Designing a minibinder against a Nocardiaceae polyketide cyclase

The binder covered a largely hydrophobic surface on its target, a Nocardiaceae protein of the polyketide cyclase / dehydrase and lipid transport family. One side of the site was a proline-containing loop with its flanking strands, and the other was a leucine-rich helical stretch. The 92-residue minibinder lay across both, using its first and third helices. All structures and binding effects here were computed, not measured.

Target sequence: MIRTVHAEMVFPFDPDQTWDFFFADQGQHLVNLSKQVAAVRDYHIRADGTPRYSMDLRIGPLTVSGTSDYTVFDRPRRTVNAVLSEPFGGVYEMRFEPVVLGTRVSTEWTVEATTHLGGLLLPMVAPLLARALRADLVTIARRACKESLCGP

Starting binder: SIEEAQEKEYEKFMEIAEKIYKLLKEYLRAVKAGASKDKLYEILRKIKALLEKLKDMLKHPEKFSPENYEYSVFIYLMFFNVAEKLEEEVDS

Folding the sequences together gives this model.
């Protein structure tokens, strides 16, 4: 079973600056700022320059545990990472598109249920995941405004 | 304050909900291990007992903020529905 969830937000900065609010410190910054990430283990940069780590994510009362492995890490435009975890995995994509007022940041998780329990949960969990994706964007936006003296 | 008491009630609800999720994972592991129907029913009974505790808390909506109450009802219904489907699978 598969569900796609989306979130997006316009940041009032160019794509290079916006990317850096998300991926400073070789990507570790976003992981440290995400409210959904409860634990991170074995964070490292592979020989090709892409991050890999293991994590526990909280989605309401649910915990999702596994690994995140970037397959595209194309500053300042796009990332793709494979999420190999239970009960949900799949592909997580971010895009950073220039627009007149700055940069449109889009996040998309193509969520795949990887267990029978995941399949039973996913139809009702999808709104919770969409809320989580939005929360991460808000957290980064709040931090970016504080660092750049950007108004709300 | 009222807001602090409401948040504390929501945290209590979520702790019980997390226990339900852990038992659901235990059920999955038991199925993979080839556990007996008796073992599977035992796990489902524990889940249903915790669901009754959540239902009892939801009888008092004034103890939650309106947003937290709506979310808690959603979580209860999600787990109730999953537990019912798993029981149907064991019954078959």
């Amino acid at each position: 079973m598969i569900r796609t969830v989306h979130a997006e937000m316009v940041f009032p900065f160019d794509p290079d600056q916006t990317w850096d609010f998300f991926f400073a410190d070789q990507g570790q910054h976003l992981v440290n700022l995400s409210k959904q990430v409860a634990a991170v283990r074995d964070y490292h940069i592979r020989a090709d320059g892409t991050p890999r780590y293991s994590m526990d994510l909280r989605i309401g009362p649910l915990t999702v545990s596994g690994t995140s492995d970037y397959t595209v890490f194309d500053r300042p435009r796009r990332t793709v990472n494979a999420v190999l975890s239970e009960p949900f995995g799949g592909v997580y994509e971010m895009r950073f598109e220039p627009v007149v007022l700055g940069t449109r940041v889009s996040t998309e998780w193509t969520v795949e249920a990887t267990t029978h329990l995941g399949g039973l949960l996913l139809p009702m969990v999808a709104p919770l995941l969409a809320r989580a994706l939005r929360a991460d964007l808000v957290t980064i936006a709040r931090r970016a405004c504080k660092e750049s003296l950007c108004g709300p | 304050s009222i807001e602090e008491a409401q948040e504390k009630e929501y945290e209590k609800f979520m702790e019980i909900a997390e226990k339900i999720y852990k038992l659901l994972k235990e059920y999955l592991r038991a199925v993979k291990a080839g556990a007996s129907k008796d073992k599977l029913y035992e796990i489902l009974r524990k889940i249903k007992a915790l669901l009754e505790k959540l239902k009892d808390m939801l009888k008092h909506p004034e103890k939650f903020s309106p947003e937290n109450y709506e979310y808690s009802v959603f979580i209860y219904l999600m787990f109730f529905n999953v537990a019912e489907k798993l029981e149907e699978e064991v019954d078959s």

The first candidate carried Lys25Val in binder helix 1, where the lysine only grazed target Leu117. Predicted affinity matched that of the starting design, which was retained. Valine made similarly little contact. Elsewhere, binder Phe79 picked up target Leu121, and binder Glu18 lost its salt bridge to target Arg58.

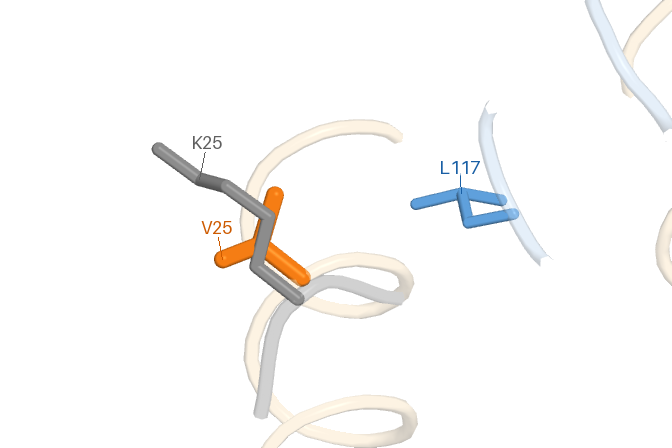
Lys25Val beside target Leu117, with the old side chain in gray, the new one in orange and target residues in blue. Only one of the repeated predictions is pictured each time, with dashes for its possible hydrogen bonds; some don't hold up in repeat predictions, and the text doesn't count them.

Next came Glu18Asp+Tyr71Trp+Ile75Glu. Glu18 had paired with target Arg58 and touched Pro61, while in helix 3, Tyr71 had rested on target Leu128 and Ile75 on Pro61. This binder was predicted to bind far more weakly than the start, and it gave no reliable pose. Burying a carboxylate against the proline may have been costly, although the three edits could not be separated.

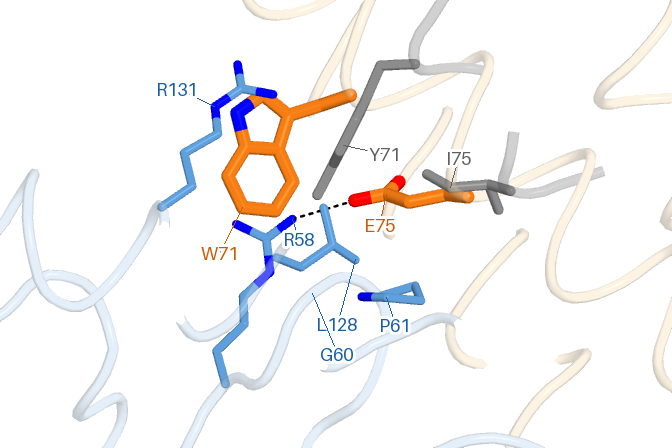
Tyr71Trp and Ile75Glu with target Arg58, Gly60, Pro61, Leu128 and Arg131.

Tyr21Trp+Leu24Gln+Leu86Thr replaced a tyrosine that lay against target Leu62 and Thr63 and hydrogen bonded to the Thr63 backbone, along with leucines touching target Leu117 and Leu120, respectively. The edits left the modelled hold much looser than that of the start. The binder could not be placed with confidence. Either crowding by tryptophan or polar groups facing the target's leucines could have been responsible.

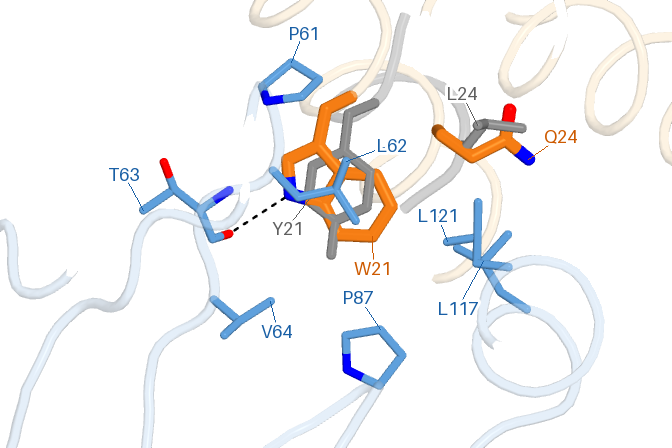
Tyr21Trp and Leu24Gln near target Leu62, Thr63, Pro87 and Leu117.

Phe74Asp removed a helix 3 ring that contacted target Met124 and Leu128. Computed affinity was about level with the start, so the edit was not kept. Aspartate only brushed Met124 and the binder's Glu18 salt bridge disappeared, while binder Phe79 and Lys85 gained contacts with target Leu121 and Leu120, respectively. The phenyl ring seemed dispensable, perhaps because other packing compensated.

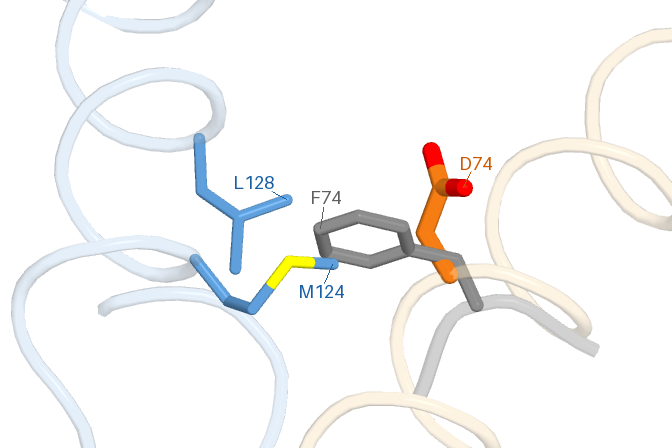
Phe74Asp beside target Met124 and Leu128.

Val31Ala shortened a helix 1 residue with no persistent target contact. This candidate was expected to bind about as strongly as the start, which stayed in place. Alanine did not engage the target either, as fitted a position outside the interface.

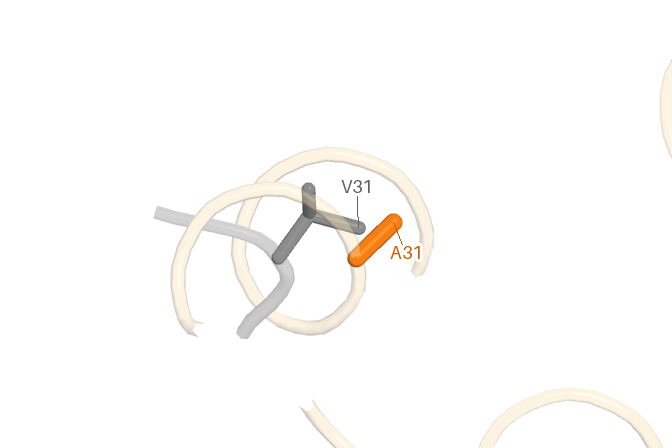
Val31Ala, with no target residue near enough to draw.

Ala17Ile enlarged a small helix 1 side chain that sat against target Pro61. It left the predicted hold far looser than that of the start, with no dependable bound arrangement. The likely reason was steric: a methyl group allowed the proline to approach the helix closely, whereas a branched side chain would have needed more room.

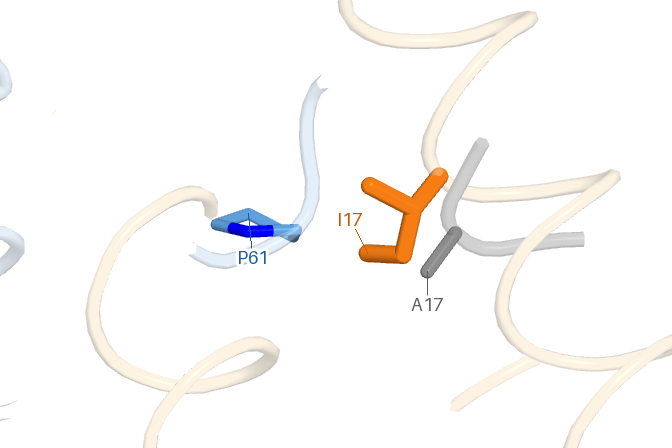
Ala17Ile next to target Pro61.

In Tyr21Ile+Tyr71Met+Leu77Ala, Tyr21 had engaged target Leu62 and Thr63, Tyr71 had touched target Leu128, and Leu77 had skimmed target Met124. Predicted affinity decreased relative to the start. Ile21 contacted target Pro61 and Leu62 but not Thr63, while the other two positions kept their partners. Binder Lys25 gained target Leu117, but binder Phe79 lost target Leu62 and binder Glu89 lost its hydrogen bond to target His116. Removing the ring at position 21 plausibly contributed, though this candidate did not isolate it.

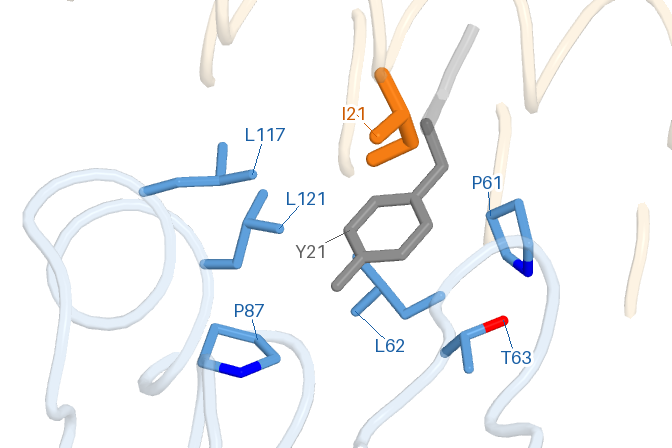
Tyr21Ile among target Pro61, Leu62, Thr63 and Leu117.

Tyr21Gln changed only the tyrosine lying on target Leu62 and Thr63. This binder was computed to bind much more weakly than the start, and no trustworthy pose emerged. Glutamine offered hydrogen bonding groups but no broad nonpolar face, which suggested that polar contact could not substitute for the ring's packing.

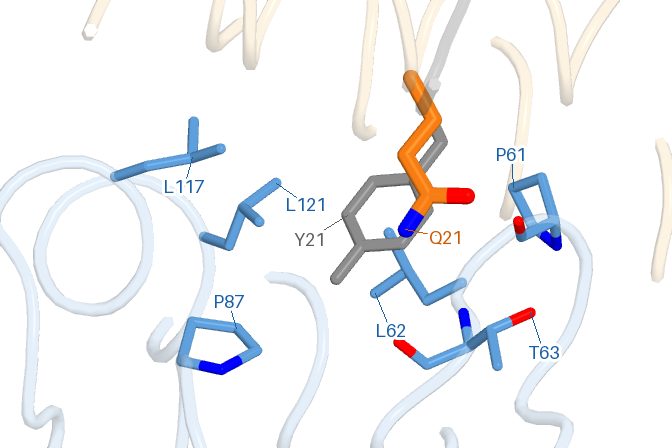
Tyr21Gln with target Leu62, Thr63, Pro87 and Leu121.

Glu18Lys reversed the charge of the residue that formed a salt bridge with target Arg58 and leaned on Pro61. The modelled hold became tighter, and this candidate replaced the start as the best design so far. Lysine still touched Pro61, but it put a positive charge near Arg58, so the contacts did not explain the gain. The salt bridge was apparently unnecessary, in line with its earlier disappearance at no net cost.

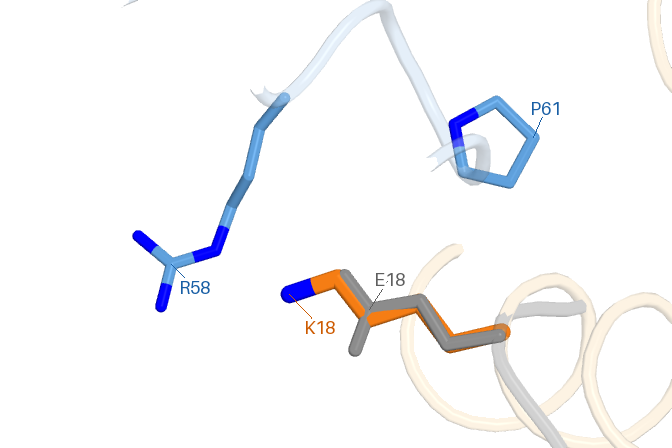
Glu18Lys beside target Arg58 and Pro61.

Ala17Ile was then tried with Lys18 present, again replacing the methyl group against target Pro61. Predicted affinity fell sharply relative to the best design so far, and the pose was again uncertain. The neighboring lysine did not appear to have made room for a larger residue.

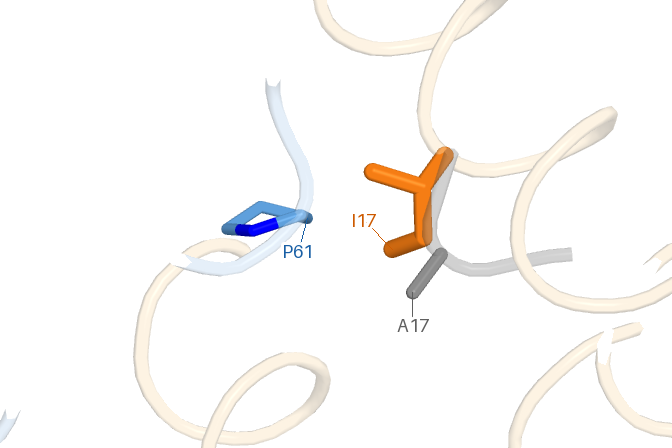
Ala17Ile and target Pro61.

Tyr71Phe+Ile75Arg+Met78Phe altered helix 3, where Tyr71 contacted target Leu128 and Arg131, Ile75 met target Pro61, and Met78 touched target Leu121 and Met124. This binder was expected to bind far more weakly than the best design so far. It produced no convincing pose. As in the candidate containing Ile75Glu, a charge had replaced a hydrophobic partner of Pro61, making position 75 a suspect, but the extra bulk at 78 or the lost hydroxyl at 71 could also have mattered.

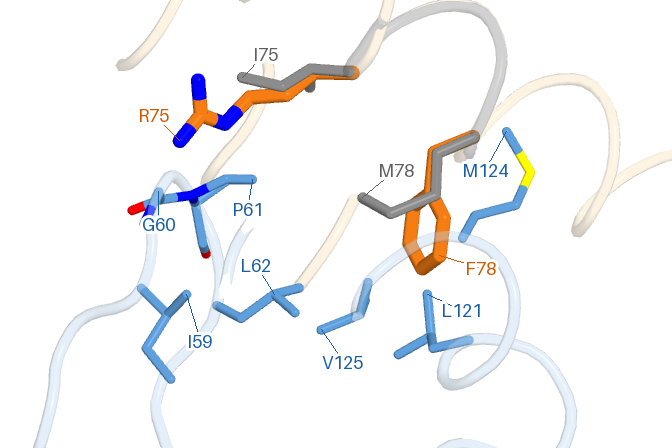
Met78Phe and Ile75Arg laid onto the earlier design's pose, near target Pro61, Leu62, Leu121 and Met124.

Tyr21Ser trimmed the tyrosine, which in this background touched target Leu62, Thr63 and Leu117 and bonded to the Thr63 backbone. It left the computed hold much looser than that of the best design so far. Serine retained only Leu62. Binder Lys25 took up a hydrogen bond to the Thr63 backbone and binder Phe74 reached target Pro127, but these apparently could not make up for the missing ring.

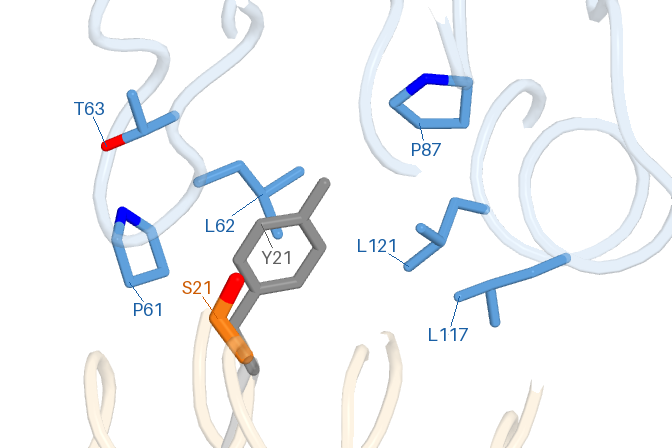
Tyr21Ser near target Leu62, Thr63 and Leu117.

Glu11Gln+Leu28Asp+Ser92Ala changed Leu28 in helix 1, then resting against target His116, and two residues without lasting target contacts, one in helix 1 and one at the C terminus. Predicted affinity increased over the best design so far, and all three edits were carried forward with Lys18. Asp28 contacted target Leu117 and binder Phe79 gained target Leu121, while Gln11 and Ala92 remained unengaged. A small repacking may have helped, but no single edit could be credited.

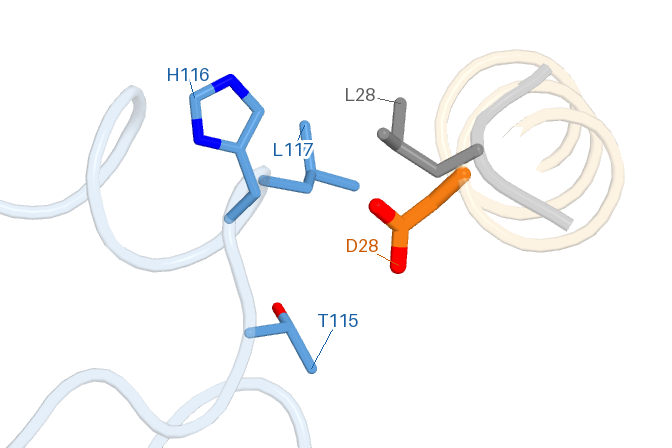
Leu28Asp beside target Thr115, His116 and Leu117.

Phe74His exchanged the ring that now lay against target Met124, Pro127 and Leu128. This binder was predicted to bind more strongly than the best design so far, and the edit was kept. Histidine gave up Leu128, retained the other two contacts and formed a hydrogen bond to the Met124 backbone. Binder Asn68 also gained a hydrogen bond to target Arg131. Histidine probably suited this spot by combining a flat packing surface with a hydrogen bond donor, which neither phenylalanine nor aspartate supplied.

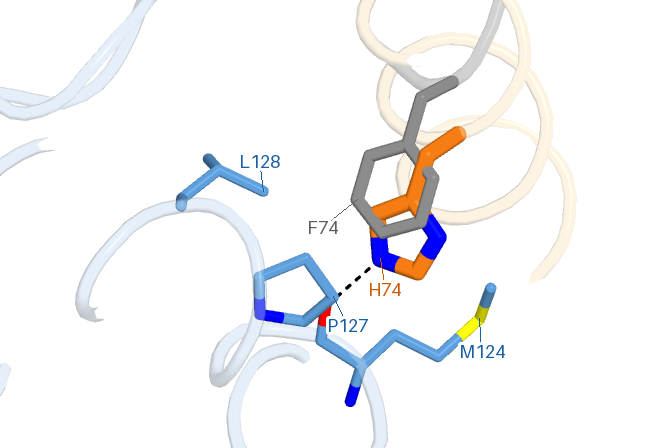
Phe74His with target Met124, Pro127 and Leu128.

Tyr21Phe removed the hydroxyl from the residue that covered target Leu62 and Thr63 and bonded to the Thr63 backbone. The modelled hold stayed about as it was, and tyrosine was retained. Phenylalanine lost the hydrogen bond but kept both packing partners and added target Pro87 and Leu121. Alongside the other edits here, this suggested that a six-membered aromatic ring mattered more than the hydroxyl.

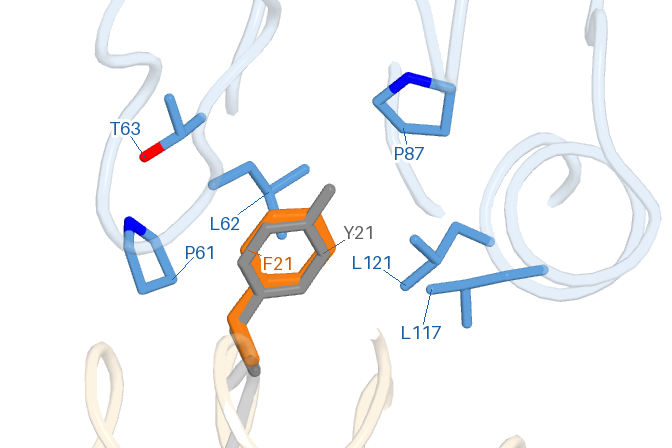
Tyr21Phe among target Leu62, Thr63, Pro87 and Leu121.

Met78Gly deleted a helix 3 side chain touching target Leu121, Met124 and Leu128. Predicted affinity roughly matched the best design so far, and the edit was not adopted. Glycine scarcely reached Met124. Binder Tyr21 traded its contacts with target Thr63 for Leu121, and target Arg131 exchanged its hydrogen bond to binder Asn68 for packing and a salt bridge with binder Glu67. These shifts may have offset the missing methionine.

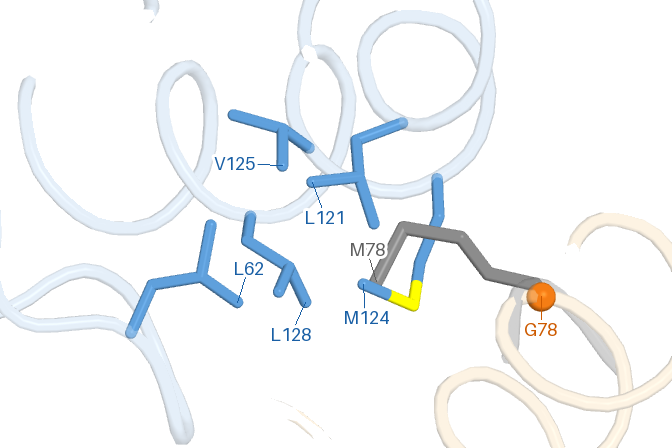
Met78Gly near target Leu121, Met124, Val125 and Leu128.

The best design overall was Glu11Gln+Glu18Lys+Leu28Asp+Phe74His+Ser92Ala. It had a confidently modelled interface and was predicted to bind far better than the start.

Final binder: SIEEAQEKEYQKFMEIAKKIYKLLKEYDRAVKAGASKDKLYEILRKIKALLEKLKDMLKHPEKFSPENYEYSVHIYLMFFNVAEKLEEEVDA

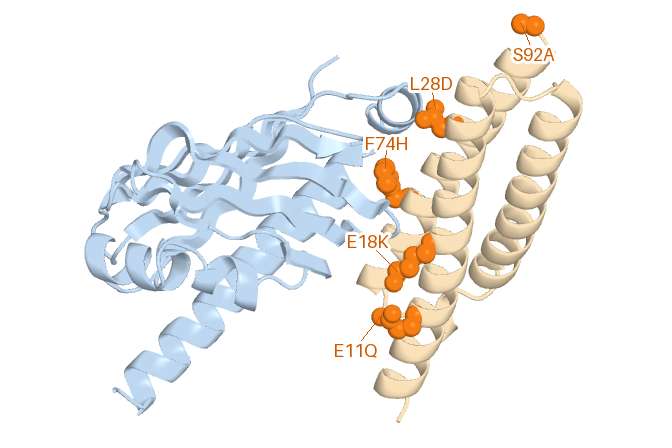
The whole final complex, with the target in pale blue, the binder in pale orange and side chains that differ from the start as orange spheres.

Around target Pro61 and the adjoining strand, the predictions favored a close, nonpolar fit: a small alanine at binder position 17 and tyrosine or phenylalanine at 21, with Met14, Ile75 and Phe79 completing the patch. Lysine was preferred to glutamate at 18 despite the nearby target arginine. Against the target's helical stretch, the favored design kept binder Leu24, Val82 and Leu86 on the leucines, although these were never tested individually. It supplemented them with hydrogen bonds from binder Asn68, Glu89 and His74, the last being the best residue tried at its position. Binder positions 25, 31 and 78 tolerated smaller side chains.

The predictions argued most clearly against added bulk at 17 and against polar, nonaromatic residues at 21. On the less direct evidence of combined edits, they also discouraged a charge at 75, tryptophan or isoleucine at 21, and polar replacements at 24 and 86.